This workshop concerns a predicted nucleotidyltransferase from Clostridia; the target sequence may be one domain of it.

Target sequence: MKFGLKEEQLQSIVEVIREVEKIEKASIFGSRARGDYEKTSDIDIAIYAPEISSLELNLLRDKLEQLDIIYKIDVVDFFNISKQGLIDNIKEEGKVIYEKADYKLQIKDYSDQVSEN

Binder, starting sequence: QNLTRRQQIRLLKFLLERMPRRDKAEVIEEVERRGIESAEVLEEIFEKILQMSEEYRRMYREFIASLQ

This is the structural model for those sequences.
Amino acid sequence: MKFGLKEEQLQSIVEVIREVEKIEKASIFGSRARGDYEKTSDIDIAIYAPEISSLELNLLRDKLEQLDIIYKIDVVDFFNISKQGLIDNIKEEGKVIYEKADYKLQIKDYSDQVSEN
Amino acid sequence: QNLTRRQQIRLLKFLLERMPRRDKAEVIEEVERRGIESAEVLEEIFEKILQMSEEYRRMYREFIASLQ
Repeated sequence: MKFGLKEEQLQSIVEVIREVEKIEKASIFGSRARGDYEKTSDIDIAIYAPEISSLELNLLRDKLEQLDIIYKIDVVDFFNISKQGLIDNIKEEGKVIYEKADYKLQIKDYSDQVSEN
Repeated sequence: QNLTRRQQIRLLKFLLERMPRRDKAEVIEEVERRGIESAEVLEEIFEKILQMSEEYRRMYREFIASLQ
């Protein structure tokens, strides 16, 4: 269990996020990232998608709502947040659950470096 | 009820969103303990919810009516 979620639940969320090409990274924040969540706690997700449109963001929210996950999933667009306190909280407590570059560039870089060493 | 499993999950979310925190926590604990893979388990969970309050019975009827 990570963030009070079954591995299957977390993976289904990541898979929906991964399908959105414009998302570069996603983090869980809030109580589930801090570890002080309750049974009723939402799943708070920040997405890092500088070019995502409002329409694309709403489609993402709809797809996440269709998952077999009884907790409410709240998605914020990190680069469109106006409240500095929320930005700071996400930076401080956010735990990365998806990073587009990690699946492609970091794995490639480590593989090349390790193989040569 | 003649609900599909997908409709049952949507109904469960509909009810949970409208519950006070104490009731919501009780239902979530039951869901986590039993799982929601089985239609029979979901039906038993709904029976418990509907026994908790007349308000939940009204919400249930409202949801069912919205499918017609």

The structures here are computed, and every change in binding is a prediction, not a laboratory measurement.

## Positions 21 and 36

If we make R21K and I36L together, do we lose affinity? In the starting binder, Arg21 on helix 2 forms a salt bridge with the target's Glu38, while Ile36, in a loop, only grazes the target's Ile70.

No, we are predicted to gain it, and this variant becomes the parent sequence. Lys21 keeps the salt bridge and also packs against the target's Thr40. Leu36 now packs on Asp68 and Ile70. The fuller contact at position 36 may help, though the two substitutions were not separated.

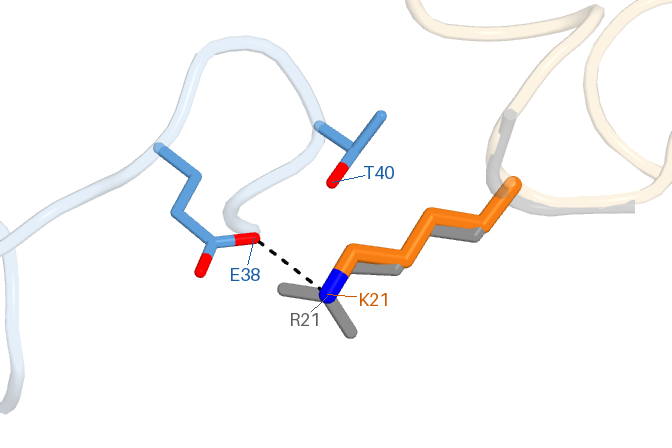
R21K in close-up, with the old side chain in gray, the new one in orange and the target's Glu38 and Thr40 in blue. Throughout, dashed lines are the polar contacts of just the one model drawn; the text counts only contacts that most of the models share.

## Positions 25 and 32

Does combining A25M with E32Q impair binding of this binder to the target? Both residues sit on helix 2. Ala25 lightly touches the target's Lys39 and Thr40; Glu32 forms a salt bridge with Lys39 and a hydrogen bond to Tyr71.

Yes, binding is predicted to be badly impaired, so the parent sequence stays. The model finds no reliable placement for the variant, leaving no new contacts to read. One plausible factor is that Gln32 is neutral and cannot form a salt bridge with Lys39.

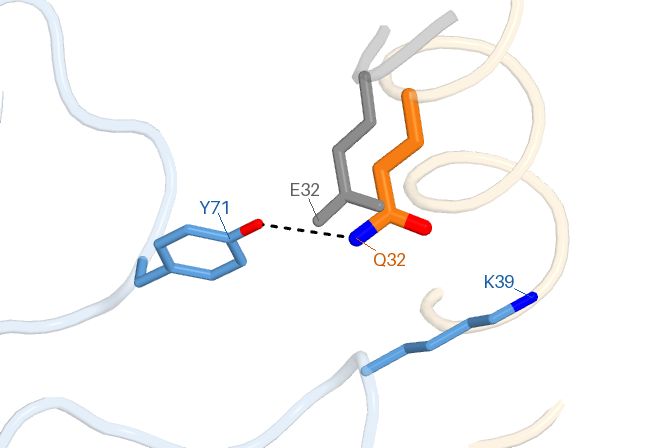
E32Q in close-up, with the target's Lys39 and Tyr71.

## Positions 25 and 32 again

Do A25P and E32I leave binding unchanged? The parent residues are the same: Ala25, with its light touch on the target's Lys39 and Thr40, and Glu32, bound to Lys39 and Tyr71.

No, predicted binding goes down steeply, and the parent sequence is kept. Again the interface cannot be modelled with confidence. Proline tends to disrupt a helix, which may matter here, but Ile32 also gives up a charge, and the pair cannot be untangled.

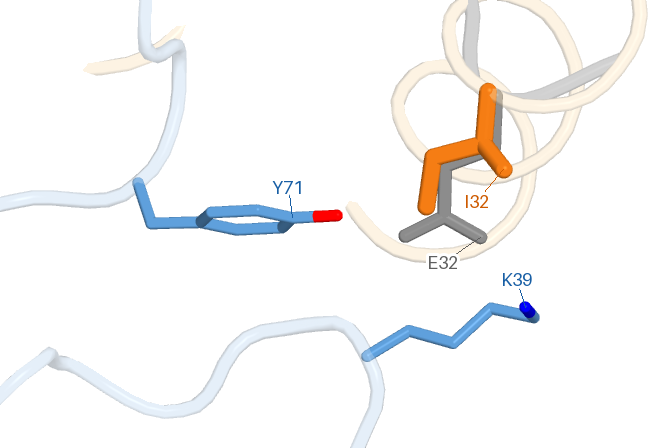
E32I laid onto the earlier design's pose, with the target's Lys39 and Tyr71.

## Positions 5 and 13

Rate R5K plus K13F as a modification to the binder's binding. Both positions are on helix 1. Arg5 forms a salt bridge with the target's Asp68, and the side chain of Lys13 hydrogen-bonds to the backbone of Glu65, Leu67 and Ile69.

Harmful, most likely, and by a large margin; the parent sequence is unchanged. No trustworthy pose emerges. Phenylalanine's side chain cannot hydrogen-bond to those backbone groups as lysine's does, a likely part of the loss.

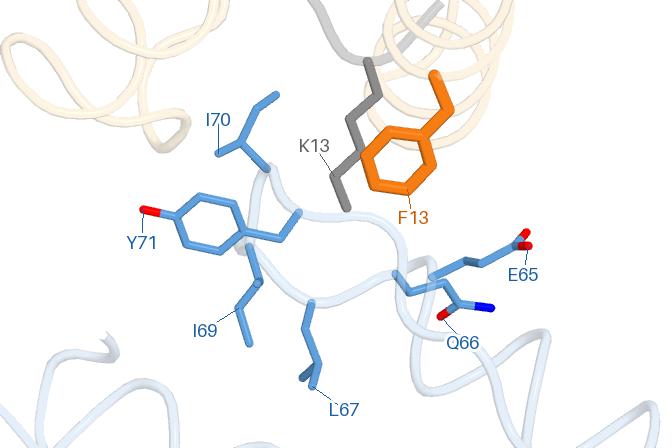
K13F in close-up, with the target's segment from Glu65 to Tyr71.

## Positions 17 and 28

Do E17R and I28V strengthen how the binder holds onto the target? On helix 1, Glu17 lies close to the target's Glu65, two negative charges together. On helix 2, Ile28 packs on Lys39, Thr40 and Ile70.

Yes, predicted binding is stronger, and this variant becomes the parent sequence. Arg17 forms a salt bridge with Glu65, hydrogen-bonds to the backbone of Ile70 and packs on Lys72. Val28 keeps Lys39 and Ile70 but drops Thr40, and Lys21 no longer packs on Thr40 either. Replacing a repulsion with an attraction probably helps, although I28V came along with it.

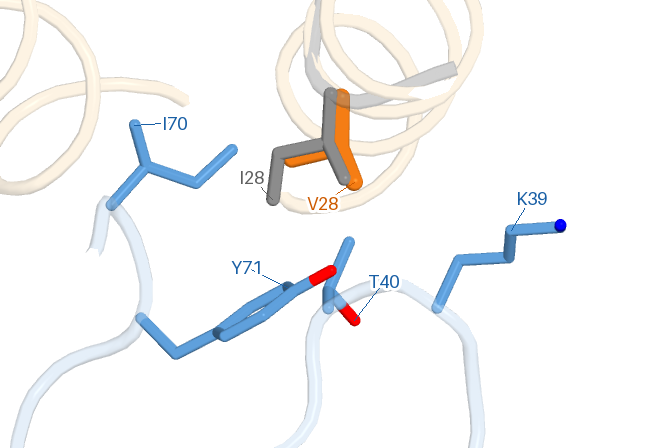
I28V in close-up, with the target's Lys39, Thr40, Ile70 and Tyr71.

## Positions 5 and 17

If we make R5K and R17K, do we lose affinity? Arg5 bridges to the target's Asp68. Arg17 bridges to Glu65, reaches the backbone of Ile70 and packs on Lys72.

Yes, predicted affinity falls sharply, and the parent sequence carries on. The model offers no dependable pose. Both substitutions preserve positive charge, so charge alone does not explain the drop; arginine's larger head group, able to form more hydrogen bonds, may matter.

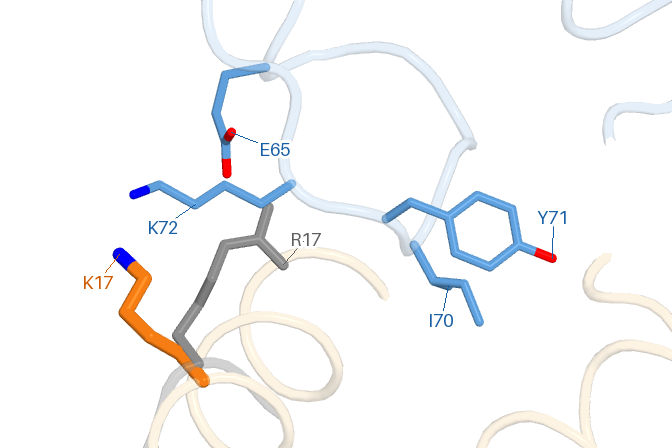
R17K in close-up, with the target's Glu65, Ile70, Tyr71 and Lys72.

## Positions 31 and 36

Does pairing V31F with L36M impair binding? Val31 on helix 2 and Leu36 in the loop both pack on the target's Ile70.

Yes, binding is predicted to be strongly impaired, and the parent sequence stands. Phe31 still packs on Ile70, but Met36 leaves it and merely brushes Lys6. The lost nonpolar contact at position 36 may contribute, though the larger Phe31 could also be at fault.

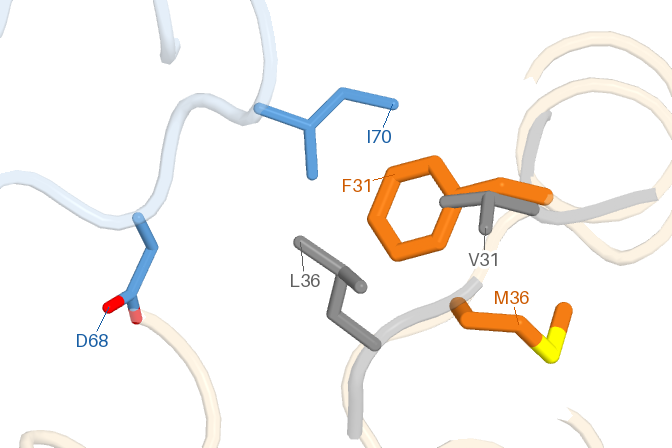
V31F and L36M in close-up, with the target's Asp68 and Ile70.

## Positions 13, 24, 25 and 29

Does the set K13H, K24L, A25H and E29D leave binding unchanged? Lys13, on helix 1, hydrogen-bonds to the target's backbone at Glu65, Leu67 and Ile69 and packs on Ile70. The others are on helix 2: Lys24 packs on Thr40, Ala25 just reaches Thr40, and Glu29 packs on Lys39.

No, predicted binding goes down a long way, so the parent sequence remains. The new contacts cannot be modelled reliably. Histidine is shorter than lysine and may not reach the same backbone groups, but four simultaneous substitutions hide the individual effects.

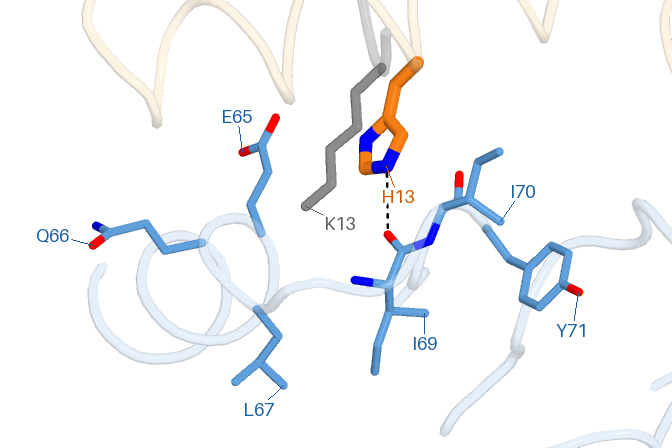
K13H in close-up, with the target's segment from Glu65 to Tyr71.

## Positions 5 and 21

Rate R5Y with K21L as a modification to the binder's binding. Arg5 forms a salt bridge with the target's Asp68, and Lys21 forms one with Glu38.

Harmful, most likely, and severely so; the parent sequence is retained. Tyr5 has only a faint contact with Asp68, Leu21 packs on Thr40 instead of pairing with Glu38, and Leu36 loses its packing on Ile70. Giving up two salt bridges at once is the likeliest cause.

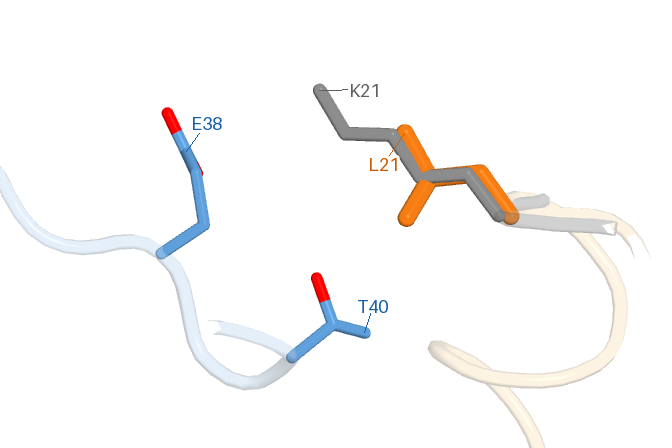
K21L in close-up, with the target's Glu38 and Thr40.

## Positions 5, 24, 29 and 32

Do R5T, K24R, E29H and E32Q strengthen how the binder holds onto the target? Arg5 bridges to the target's Asp68, Lys24 packs on Thr40, and Glu29 packs on Lys39. Glu32 bridges to Lys39 and hydrogen-bonds to Tyr71.

No, binding is predicted to be much weaker, and the parent sequence is not replaced. The model cannot settle on a pose. Three of the four substitutions remove a charge that sits near an opposite charge on the target, which may explain much of the loss.

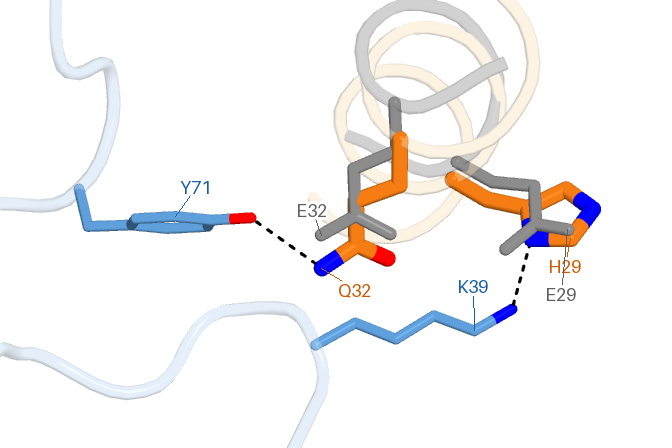
E29H and E32Q in close-up, with the target's Lys39 and Tyr71.

## Positions 12, 24, 25 and 36

If we make L12N, K24R, A25L and L36A, do we lose affinity? Leu12 on helix 1 and Leu36 in the loop pack on the target's Ile70. Lys24 packs on Thr40, which Ala25 lightly touches.

Yes, predicted affinity falls heavily, and the parent sequence persists. Asn12 has no lasting contact, Arg24 hardly meets Thr40, and Ala36 only skims Lys6. Leu25 does pack on Lys39 and Thr40, and the binder's Arg6 gains packing on Gln66, but Arg17 loses its hydrogen bond to the backbone of Ile70 and Glu37 sits near Asp68, a like charge. Less nonpolar cover over Ile70 is a reasonable suspect.

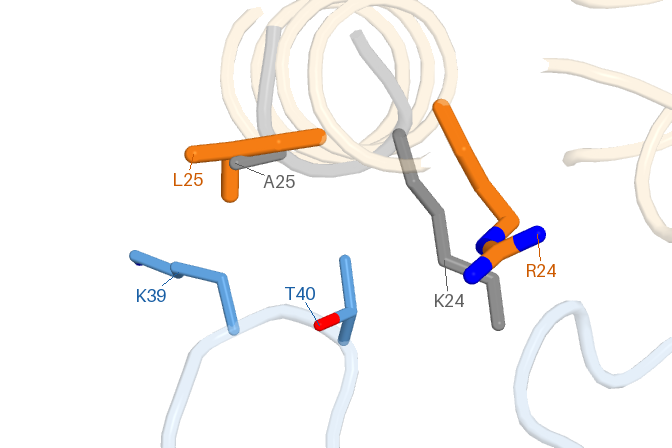
K24R and A25L in close-up, with the target's Lys39 and Thr40.

## Positions 16, 20, 21 and 24

Does the group L16F, P20K, K21R and K24A impair binding? Leu16 on helix 1 packs on the target's Ile70. Pro20, in a loop, has no steady contact. On helix 2, Lys21 bridges to Glu38 and Lys24 packs on Thr40.

No, binding is predicted to improve, and this variant becomes the parent sequence. Phe16 packs on both Thr40 and Ile70, Arg21 keeps the bridge, Lys20 still touches nothing steadily, and Ala24 barely meets Thr40. Elsewhere, Glu32 gains packing and a backbone hydrogen bond to Lys6, and Val28 trades Lys39 for Tyr71; Ile9 loses Asp68 and Arg17 loses the backbone of Ile70. The broader aromatic surface at position 16 may help, but no substitution was tested alone.

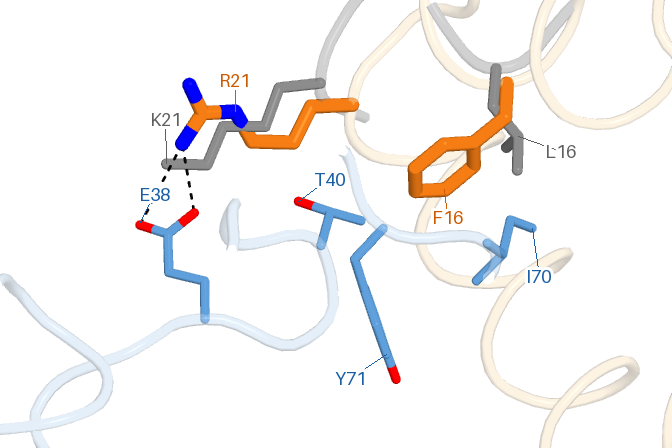
L16F and K21R in close-up, with the target's Glu38, Thr40, Ile70 and Tyr71.

## Positions 31 and 36, with tryptophan

Do V31W and L36W leave binding unchanged? Val31 packs on the target's Ile70, and Leu36 packs on Asp68.

No, predicted binding goes down markedly, and the parent sequence holds. Trp31 packs on Ile69 and Ile70, and Trp36 still packs on Asp68. However, Arg21 loses its bridge to Glu38, and Glu32 loses its packing and backbone hydrogen bond to Lys6. Perhaps the bulky side chains push the binder out of its preferred position.

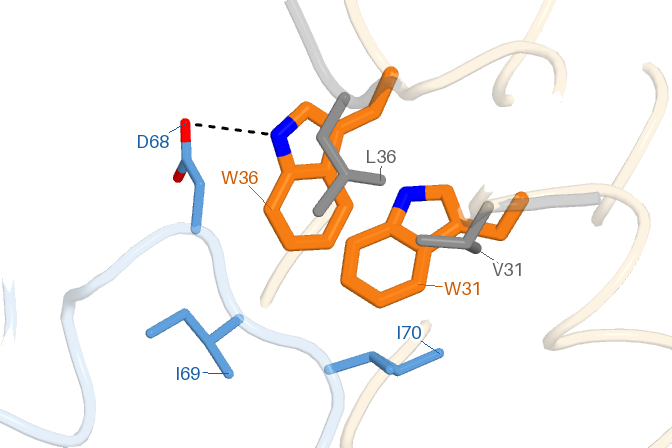
V31W and L36W in close-up, with the target's Asp68, Ile69 and Ile70.

## Positions 17 and 25

Rate R17E with A25V as a modification to the binder's binding. Arg17 forms a salt bridge with the target's Glu65 and packs on Lys72; Ala25 lightly touches Lys39 and Thr40.

Harmful, most likely, with a large predicted loss; the parent sequence stays in place. No pose can be trusted. Glu17 would bring a negative charge back towards Glu65, a probable contributor alongside the untested effect of Val25.

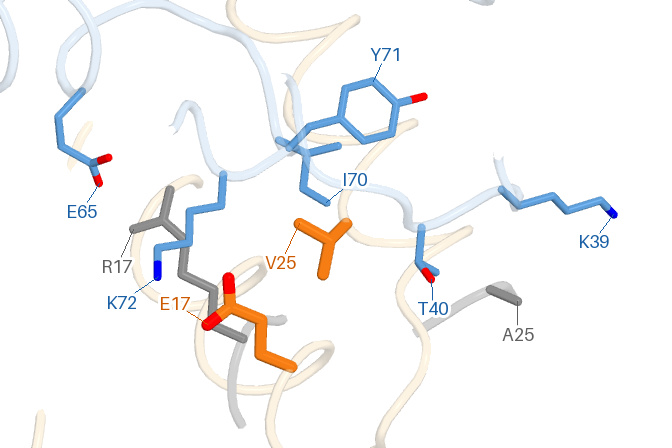
R17E and A25V laid onto the earlier design's pose, with the target's Lys39, Thr40, Glu65, Ile70, Tyr71 and Lys72.

## Positions 6, 13, 16 and 24

Do R6L, K13Y, F16W and A24L strengthen how the binder holds onto the target? On helix 1, Arg6 bridges to the target's Asp68 and hydrogen-bonds to the backbone of Gln66, Lys13 hydrogen-bonds to the backbone of Glu65, Leu67 and Ile69, and Phe16 packs on Thr40 and Ile70. Ala24, on helix 2, barely touches Thr40.

No, binding is predicted to become far weaker, and the parent sequence continues. The variant yields no clear interface. Losing the positive charges at positions 6 and 13 is one likely reason among several possible ones.

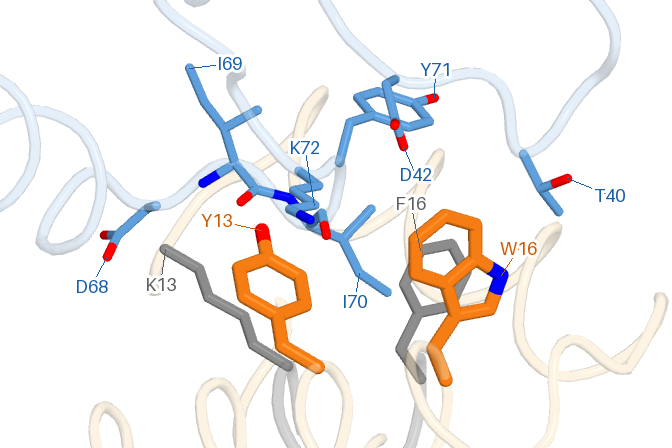
K13Y and F16W laid onto the earlier design's pose, with target residues including Thr40, Asp68, Ile70 and Lys72.

## Positions 5, 12, 21 and 32

If we make R5L, L12V, R21L and E32D, do we lose affinity? Arg5 bridges to the target's Asp68, Arg21 bridges to Glu38, and Leu12 packs on Ile70. Glu32 bridges to Lys6, hydrogen-bonds to Gln9 and Tyr71, and makes a backbone hydrogen bond to Lys6.

Yes, predicted affinity drops greatly, and the parent sequence is untouched. The model gives no firm placement. Two leucines replace charged partners of Asp68 and Glu38, which probably costs binding; the shorter Asp32 cannot be judged separately.

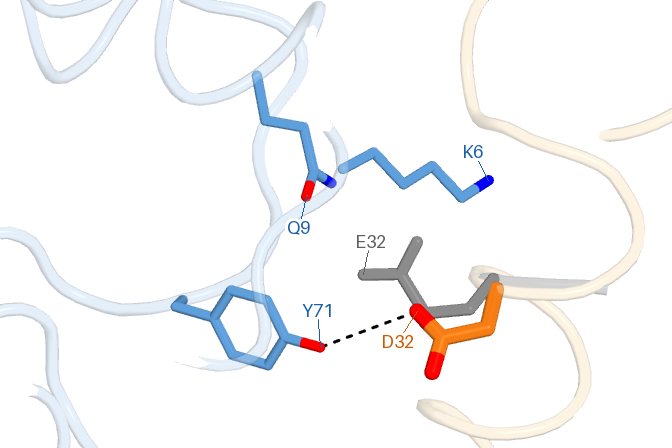
E32D in close-up, with the target's Lys6, Gln9 and Tyr71.

## Positions 16 and 17

Does F16M with R17K impair binding? Phe16 packs on the target's Thr40 and Ile70. Arg17 bridges to Glu65 and packs on Lys72.

Yes, binding is predicted to be severely impaired, so the parent sequence is kept. No convincing pose appears. Methionine lacks the aromatic ring of phenylalanine, which may weaken the packing, but the contribution of Lys17 is not isolated.

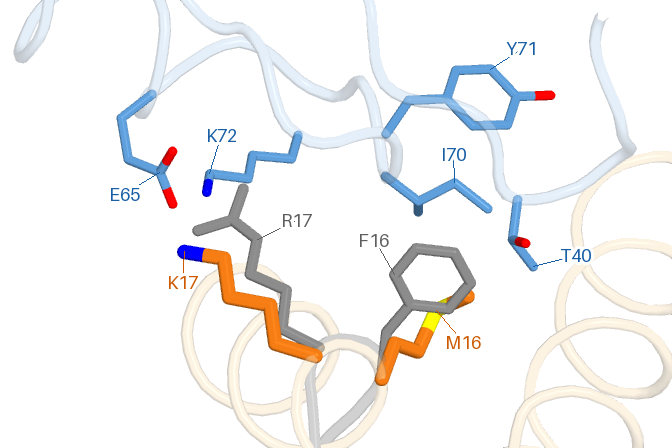
F16M and R17K in close-up, with the target's Thr40, Glu65, Ile70, Tyr71 and Lys72.

## Positions 6 and 13

Do R6Y and K13R leave binding unchanged? Arg6 bridges to the target's Asp68 and hydrogen-bonds to the backbone of Gln66. Lys13 hydrogen-bonds to the backbone of Glu65, Leu67 and Ile69.

No, predicted binding goes down substantially, and the parent sequence survives. Arg13 keeps those hydrogen bonds and adds packing on Glu65 and Ile70. Tyr6 hydrogen-bonds to Glu65 and packs on Glu65 and Gln66, but loses the bridge to Asp68. Val31 also loses Ile70, and Glu32 its packing on Tyr71. The missing charge at position 6 is the plainer suspect.

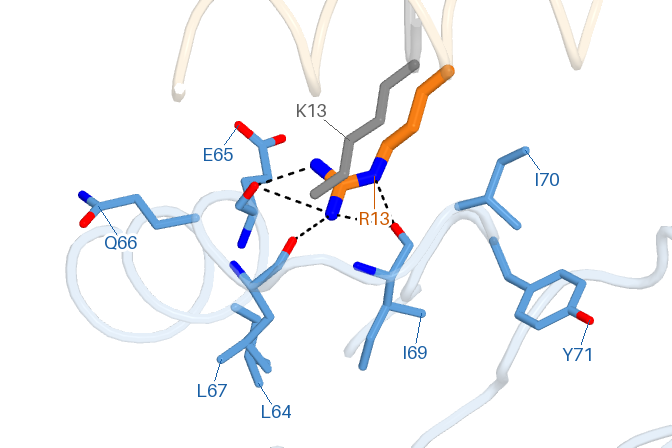
K13R in close-up, with the target's segment from Leu64 to Tyr71.

## Positions 25 and 32, with glutamine

Rate A25Q plus E32Q as a modification to the binder's binding. Ala25 lightly touches the target's Lys39 and Thr40. Glu32 bridges to Lys6, hydrogen-bonds to Gln9 and Tyr71, and has a backbone hydrogen bond to Lys6.

Harmful, most likely, though the predicted loss is plain rather than drastic; the parent sequence is unchanged. Gln25 and Val28 now pack on Thr40, but Gln32 only grazes Lys6 and Tyr71. The added packing apparently does not repay the loss of Glu32's charge and its contacts.

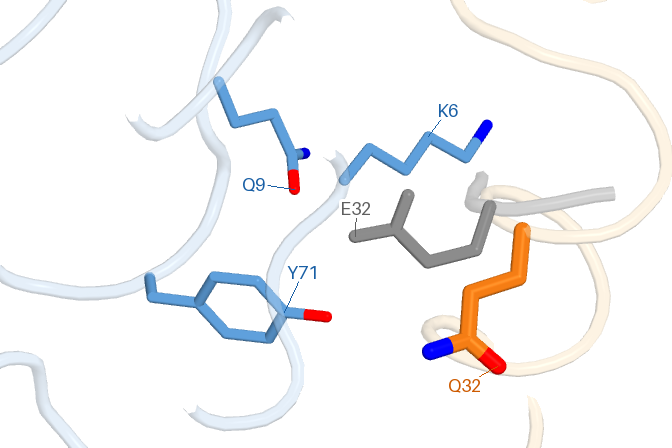
E32Q in close-up, with the target's Lys6, Gln9 and Tyr71.

## The best sequence and what this target wants

The best design overall is the variant that introduced L16F, P20K, K21R and K24A, with the earlier I36L, E17R and I28V retained. It is predicted to bind far better than the starting binder.

Final sequence: QNLTRRQQIRLLKFLFRRMKRRDAAEVVEEVERRGLESAEVLEEIFEKILQMSEEYRRMYREFIASLQ

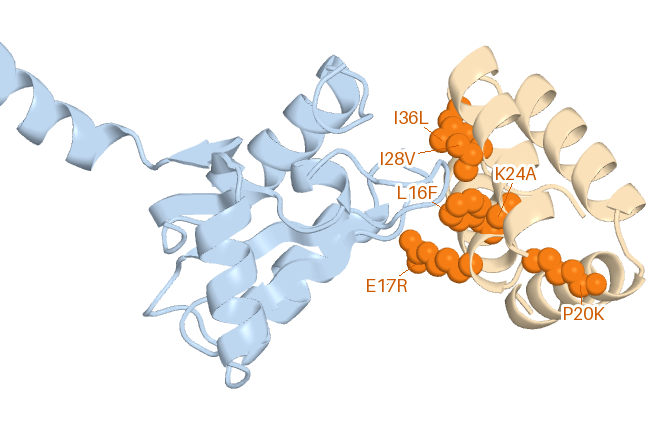
The whole final complex, with the target in pale blue, the binder in pale orange and the side chains that differ from the start as orange spheres.

The predictions favor a binder whose charges answer the target's. On helix 1, Arg5 and Arg6 face Asp68, and Arg17 faces Glu65. Every variant that replaced one of these arginines fell sharply, including those with lysine at 5 or 17, though always with other substitutions present. At position 21, both lysine and arginine appear in improved variants, while leucine appears only in failures. On helix 2, Glu29 and Glu32 suit Lys39 and Lys6; no replacement tried at either position came out ahead.

Lys13 reaches the target's backbone between Glu65 and Ile69. Arginine can make the same bonds, yet its only test was clouded by R6Y.

Around Ile70, the predictions favor fitted nonpolar side chains: Leu12, Phe16 and Val31, with Leu36 alongside at Asp68. Larger is not reliably better, since variants with tryptophan at 16, 31 or 36 all lost ground. Ala25 is best left small: six different replacements, each tested in company, all accompanied weaker predicted binding.

What to avoid, then, is a negative charge facing Glu65, neutral side chains where a salt bridge already exists, and extra bulk on a close-fitting helix. Because nearly every variant combined substitutions, single changes would be the natural way to test these lessons.